Designing a nanobody against a GIY-YIG nuclease family protein

The target is a GIY-YIG nuclease family protein from the PVC group, with this sequence: MARVSLSESISASDPRPAAYALLSASRQYIYKGACRNLKERLRDHQAGRCPKTRHRRPLELLHFEYCRDYSEALKMETFLKSGQGRKMLKSLLSE

The starting nanobody, numbered sequentially along its chain, is: EVQLVESGGGLVQAGDSLRLSCTASGRDLIILRAAWFRQAPGKEREFVSVIRLVLGSTDYADSVRGRFSISADSAKNTVYLQMNSLKPEDTAVYYCAVAQRSSGELRLKPSEVSHWGQGTQVTVSS

The two are predicted to dock like this:
């Protein structure tokens, strides 16, 4: 499955609540987050406005799930940060 | 590899209830969404219901909303479809489906399914 740039992901994304994972170019760092507006949040990461990912750019969108509201996004983020979530995210890298 | 085993189908009369089960097995199994689809004779396979296993969020096709209920038992790796107030129009082969990847949306499309069950026949007579 082909990977897409963060710019392409931003263009294709909706301004909806979501949980997401970003992959660094080195492929050794996966950032997990939740947001109220995925499109805006991805733009923040691309622009270097997010301190935790600023120095790991360029980034790719590895995974995302739109949620009904921010509360659901936070619960999904907790899963992505768990051992099972990390295992799932890493399995996406072997493709 | 993931294997899905469905059970619970059968012949019932209009107004009856059935509960379908789908048990998933396989090593290192992380499933994000599980769903039921159905296919009536001469028709395309259509979405019935989905559950996002982490959150428990659900969605239903309009034709079954209020009558069918999807649930999961993570300890048993099993997803259920409770079908109440069955109608002859519900007659179909019912397929369990799982997705290990997300497209962002809750509702699964057939093209997003990672693994299909073999199906179980549900027949509802008048």
């Amino acid at each position: 499955m082909a990977r897409v740039s963060l710019s392409e992901s931003i263009s294709a994304s909706d301004p909806r609540p979501a949980a997401y994972a970003l992959l660094s170019a080195s492929r050794q760092y996966i950032y997990k987050g939740a947001c109220r507006n995925l499109k805006e949040r991805l733009r923040d990461h691309q622009a270097g406005r997010c301190p935790k990912t600023r120095h790991r750019r360029p980034l790719e969108l590895l995974h995302f799930e739109y949620c009904r509201d921010y509360s659901e996004a936070l619960k999904m983020e907790t899963f992505l940060k768990s051992g099972q979530g990390r295992k799932m995210l890493k399995s996406l890298l072997s493709e | 590899e993931v294997q899905l085993v469905e059970s619970g189908g059968g012949l019932v009369q209009a107004g009856d209830s059935l509960r379908l089960s789908c048990t998933a097995s396989g090593r290192d199994l992380i499933i994000l969404r599980a769903a039921w689809f159905r296919q009536a004779p001469g028709k395309e396979r259509e979405f019935v219901s989905v559950i996002r296993l982490v959150l428990g969020s659900t969605d239903y096709a309009d034709s079954v909303r209020g009558r069918f209920s999807i649930s999961a038992d993570s300890a048993k790796n099993t997803v259920y479809l409770q079908m109440n107030s069955l109608k002859p129009e519900d007659t179909a082969v019912y397929y369990c489906a799982v997705a290990q990847r997300s497209s962002g949306e809750l509702r699964l499309k057939p093209s997003e399914v990672s693994h299909w069950g073999q199906g179980t026949q549900v027949t509802v007579s008048s």

All structures and binding effects described here are inferred by computation, not observed.

Trial 1 makes two swaps in the binder's CDR3, S102L and G104P, and the pair is predicted to reduce affinity. S102 hydrogen-bonds to the backbone of target F64 and rests against target E65. Leucine cannot make that bond and lies against target H63 instead. P104 keeps the glycine's backbone bond to target Y66, but the binder's I30 and L32 lose contacts. The starting design remains the parent, the best design so far.

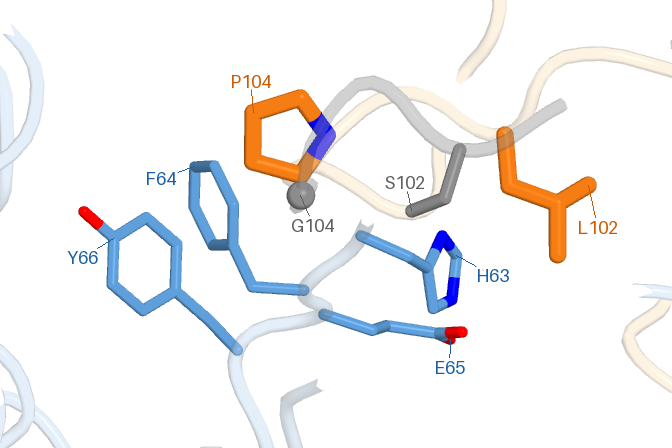
S102L and G104P beside target H63, F64, E65 and Y66, with old side chains gray, new ones orange and target residues blue. Dashes in these pictures mark polar contacts in a single prediction; only those that persist from model to model count as bonds in the text.

Trial 2 combines A99S and G104F in CDR3. If these swaps are made, binding is likely to be much poorer. A99 has no lasting contact with the target, whereas G104 pairs backbone to backbone with target Y66. The variant cannot be placed reliably, perhaps because a phenyl ring obstructs that close approach.

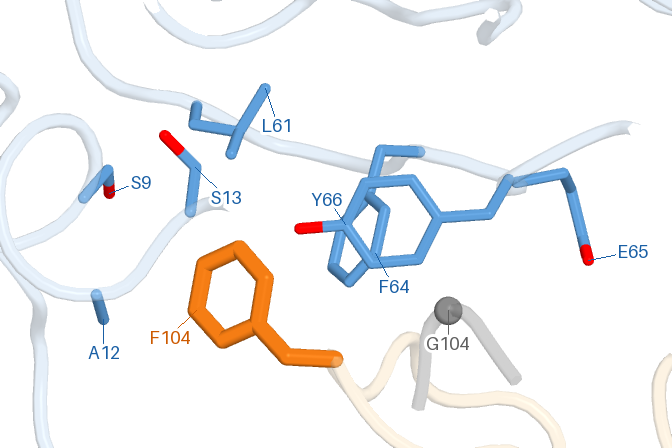
G104F with target F64, E65 and Y66 among the surrounding residues.

Trial 3 pairs G104F with S103G, which, per the model, probably impairs recognition severely. The parent's S103 only grazes target F64, and again no dependable binding arrangement emerges. G104F is the common suspect, though neither trial tests it alone.

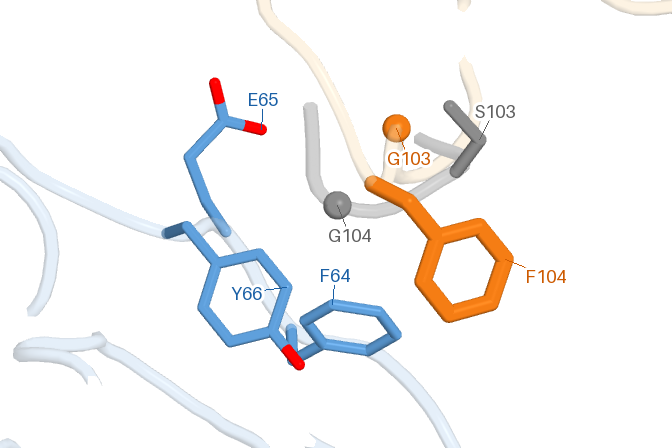
S103G and G104F near target F64, E65 and Y66.

Trial 4 makes R52K in CDR2, and predicted binding drops. Lysine keeps the arginine's salt bridge to target E65 and its hydrogen bond to the target Y66 backbone. It no longer touches target M76, however, and binder L55 loses target E72. Charge alone seems insufficient here, and arginine's longer, flat-ended side chain may fill the site better.

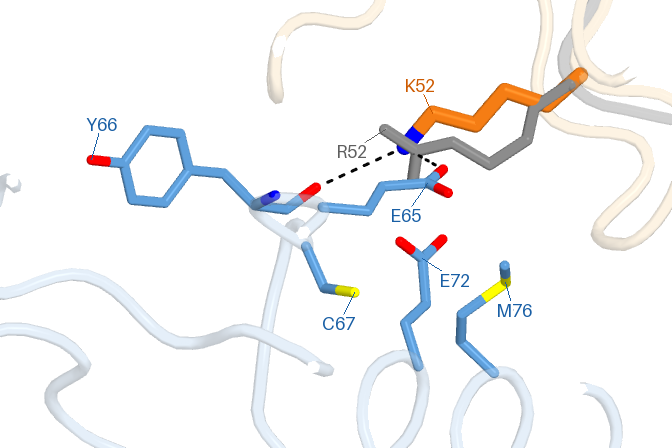
R52K among target E65, Y66, E72 and M76.

Trial 5 combines I30M in CDR1 with S103Y, and the pair is predicted to be roughly neutral for affinity. Y103 lies against target H63 and F64, and its neighbors rearrange their hydrogen bonds. M30 keeps target M88 but gives up target K87, as does binder D28. Gains and losses may cancel, and the parent stays.

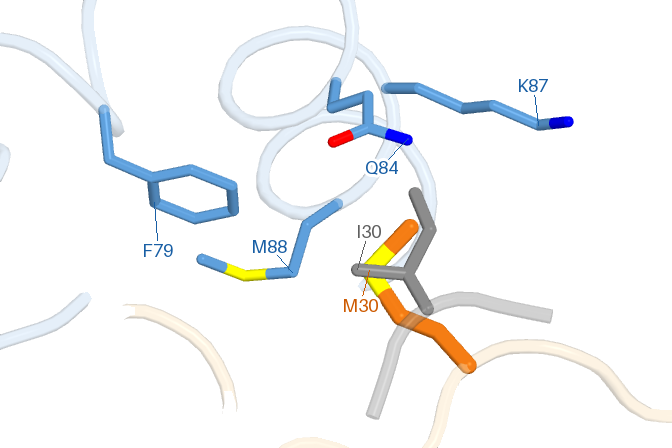
I30M beside target F79, Q84, K87 and M88.

Trial 6 introduces V54N in CDR2 and G104D. With these swaps, binding is likely to be far weaker. The parent's V54 sits against target M76 and F79, but the variant has no reliable placement to compare. Both swaps put polar groups at close contacts, and their effects cannot be separated.

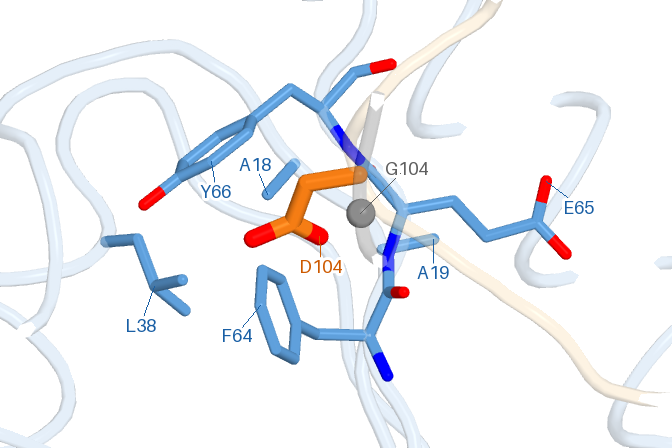
G104D, laid onto the parent's pose, near target F64, E65 and Y66.

Trial 7 makes G104L alone, and the model suggests that it greatly impairs recognition. Once more the complex is uncertain, so this swap is enough to upset the prediction. A reasonable inference is that backbone pairing with target Y66 leaves little room for a projecting side chain. Proline, whose ring folds back onto the backbone, preserves the pairing in trial 1.

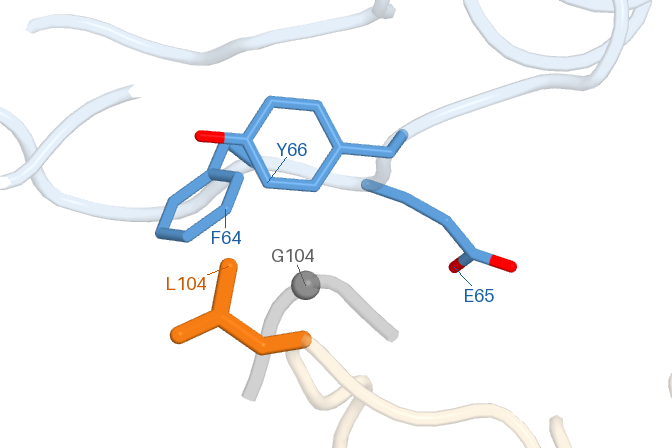
G104L next to target F64, E65 and Y66.

Trial 8 makes L32M in CDR1 and E105D in CDR3, and computed binding falls sharply. L32 nestles against target F79 and M88, whereas the more flexible methionine finds no stable contact. The shorter D105 keeps the salt bridge to target R16 and avoids the like charge of target D14, but loses target Y66. Binder D28 and I30 also let go of target K87.

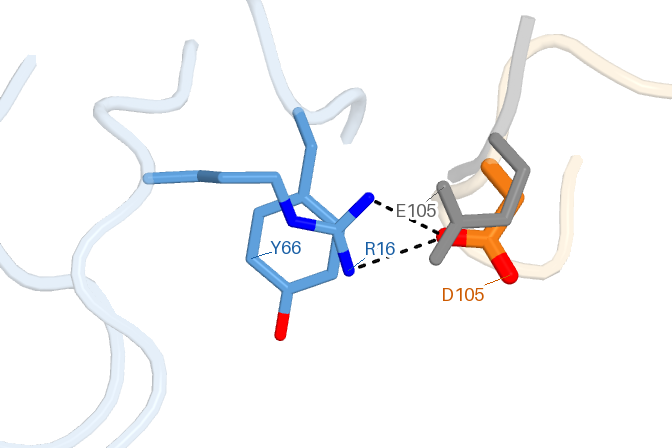
E105D with target R16 and Y66.

Trial 9 combines V54Q and S103H, a pair predicted to enhance affinity. Q54 keeps target F79 but loses M76, H103 brushes target F64 much as serine does, and binder I30 gains target Q84. These modest shifts do not clearly explain the gain. Both swaps are carried into the new parent.

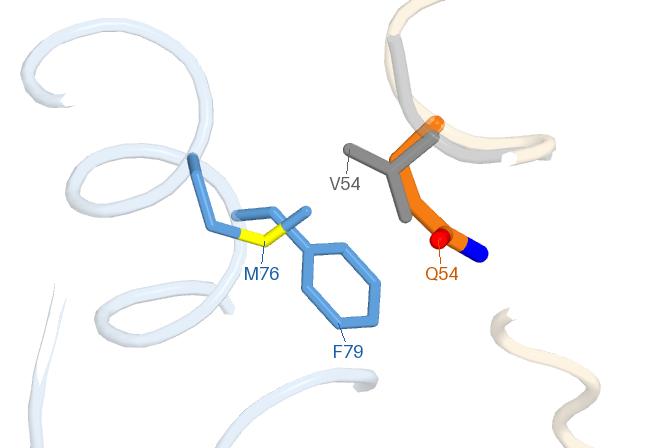
V54Q beside target M76 and F79.

Trial 10 makes L55I in CDR2 and G104A, after which binding is likely to be much poorer. I55 keeps the leucine's contacts with target E72, K75 and M76. A104 loses the backbone bond to target Y66, while binder I30 and L32 come away from target M88. Even a methyl group at 104 may disturb the pairing, though L55I could contribute.

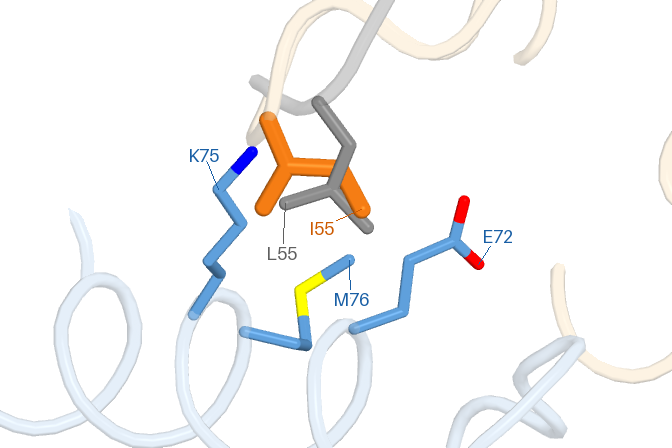
L55I against target E72, K75 and M76.

Trial 11 makes I30V in CDR1 and S57T in CDR2, which the model indicates probably enhances recognition. The parent's I30 touches target Q84 and M88, and the smaller valine reaches F79 and K87 as well, perhaps by seating more deeply. T57 keeps the serine's hydrogen bond to target E72. Binder R33 gains a salt bridge to target E65, and Q54 meets target M76 as R52 leaves it. Both swaps join the parent, sharing the credit.

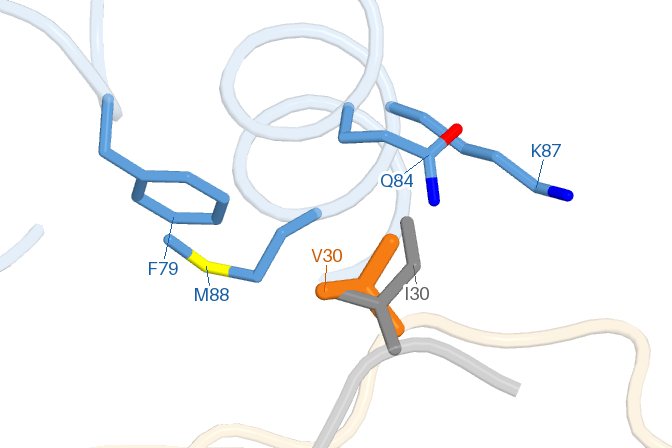
I30V among target F79, Q84, K87 and M88.

Trial 12 makes R33E in CDR1, and predicted binding drops steeply. The salt bridge to target E65 gives way to neighboring negative charges. Repulsion plausibly unsettles the wider interface, since binder R52 loses a salt bridge to target E72 and S102 loses its bond to target F64.

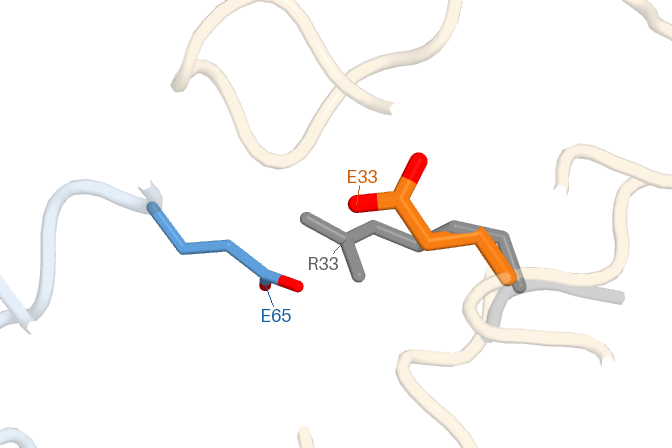
R33E near target E65.

Trial 13 combines L32F with the reversion H103S, and the prediction is a large reduction in affinity. F32 keeps target M88 but trades F79 for H63, and binder R33 loses its salt bridge. Position 103 only skims target F64 either way. A poorly fitting ring at 32 is a plausible cause, but losing the histidine may also matter.

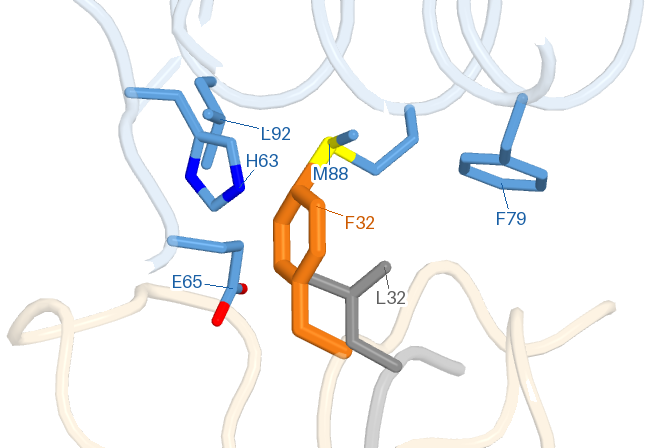
L32F with target H63, F79 and M88.

Trial 14 makes the reversion Q54V alone, and binding is likely to be poorer. Both side chains touch target M76 and F79, but with valine the salt bridges from binder R33 to target E65 and from binder R52 to target E72 disappear. This isolates a preference for glutamine in the current parent, possibly because it helps position the arginines.

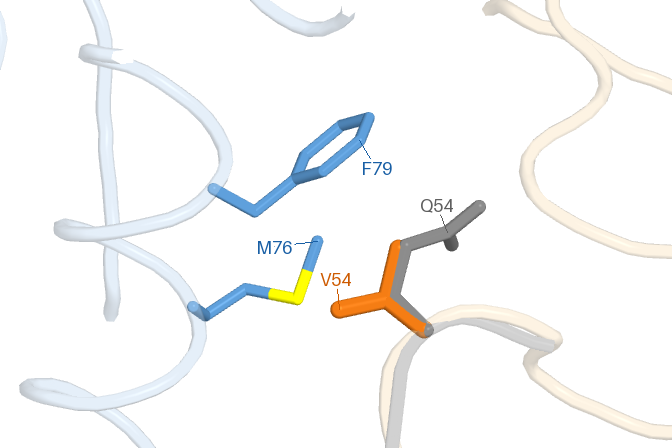
Q54V against target M76 and F79.

Trial 15 makes L29R in CDR1 and R101D in CDR3. Per the model, the pair probably harms recognition badly. R101 lies along target L92 and forms a salt bridge with target E95, while the short, acidic D101 hardly reaches L92. R29, replacing a leucine with no regular contact, takes over E95 and touches target S91. This apparently does not compensate, and binder R33, R52 and Q54 also lose contacts.

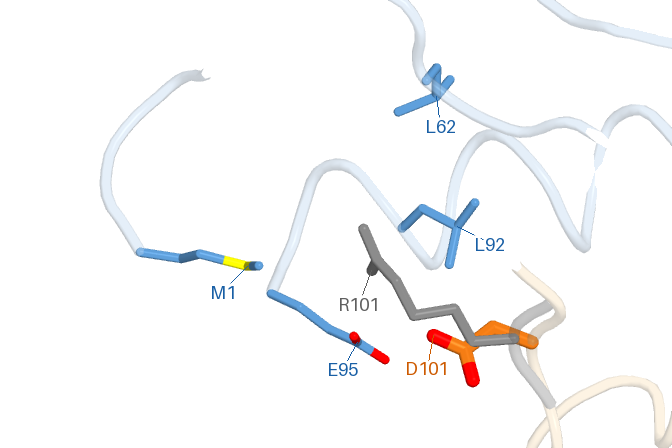
R101D near target L92 and E95.

Trial 16 makes D28L in CDR1 and R101H, and modelled binding declines. L28 lacks the aspartate's backbone hydrogen bond with target K87. H101 still touches target L92 but, being shorter and mostly uncharged, makes no salt bridge to target E95. Binder R33 and R52 lose salt bridges too.

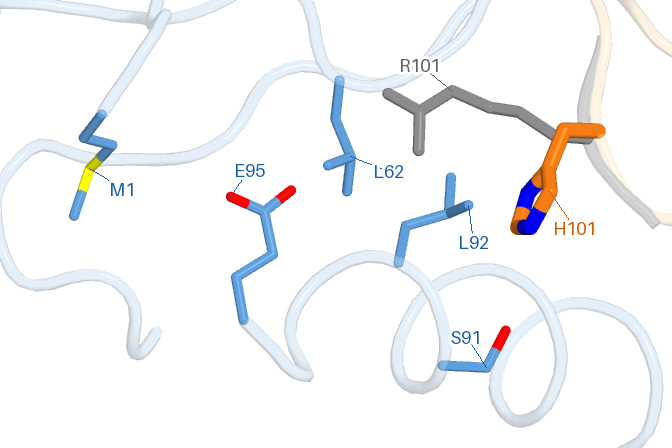
R101H near target L92 and E95.

Trial 17 makes Q100D in CDR3, a swap predicted to enhance affinity. Either residue makes only glancing contact with target M88, and nothing else shifts, so the contacts do not explain the result. Q100D is carried into the parent.

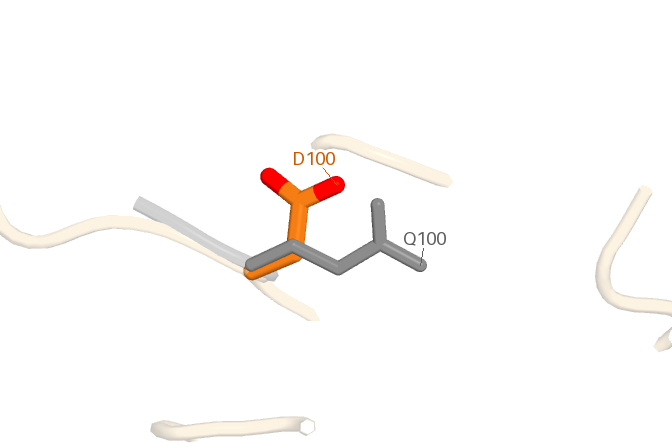
Q100D, with no target residue close enough to be drawn.

Trial 18 combines L55I and R101H, and binding is then likely to be far poorer. I55 keeps target K75 and M76 but loses E72. H101 makes no bridge to target E95 and scarcely meets target L92. Binder D28 and V30 also lose contacts, suggesting that the disturbance spreads to CDR1, though neither swap can be singled out.

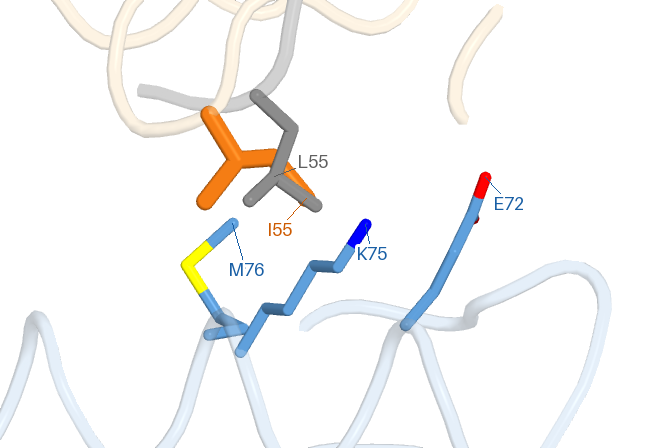
L55I beside target E72, K75 and M76.

Trial 19 makes S102D and G104T, which the model suggests severely impairs recognition. The parent's S102 and G104 bond to the backbone of target F64 and Y66, and the variant has no trustworthy placement. Aspartate may be repelled by target E65, and threonine may crowd the backbone pairing. The parent is unchanged.

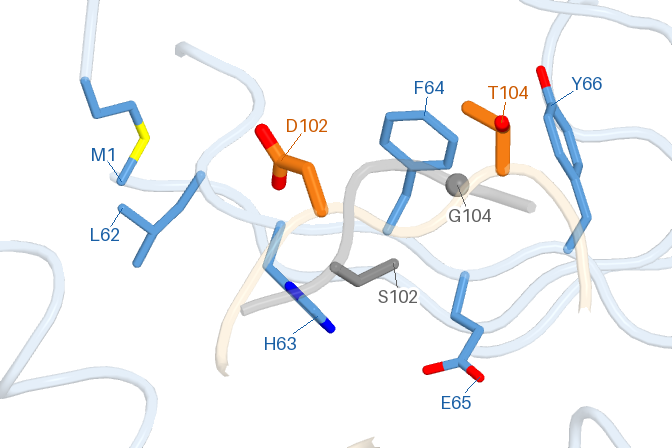
S102D and G104T near target H63, F64, E65 and Y66.

The best design is the one from trial 17, carrying I30V, V54Q, S57T, Q100D and S103H. Its interface is modelled with confidence, and it is predicted to bind far better than the starting design.

Its sequence is: EVQLVESGGGLVQAGDSLRLSCTASGRDLVILRAAWFRQAPGKEREFVSVIRLQLGTTDYADSVRGRFSISADSAKNTVYLQMNSLKPEDTAVYYCAVADRSHGELRLKPSEVSHWGQGTQVTVSS

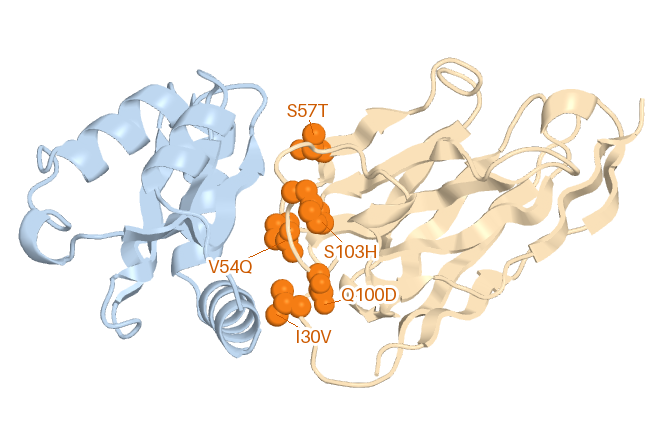
The final complex, with the target pale blue, the binder pale orange and side chains that differ from the start as orange spheres.

The predictions favor a binder that lies close along the target strand bearing F64 and Y66, with glycine at binder position 104 for backbone pairing and a small hydrogen-bonding serine at 102. Against the target's helices, including M76, F79 and M88, they favor compact aliphatic side chains at binder V30, L32 and L55, and glutamine over valine at 54.

They also favor matched charges: binder R33 and R52 facing target E65, R52 also reaching target E72, binder R101 facing target E95, and binder D28 and E105 facing target K87 and R16. Aspartate at binder position 100 is preferred to glutamine for no evident reason, while T57 and H103 are supported only alongside other swaps.

The clearest things to avoid are a projecting side chain at binder position 104, an acid at 33 and lysine in place of R52. Replacing L32, L55 or R101 also accompanies weaker predicted binding, although those swaps are only tested in pairs.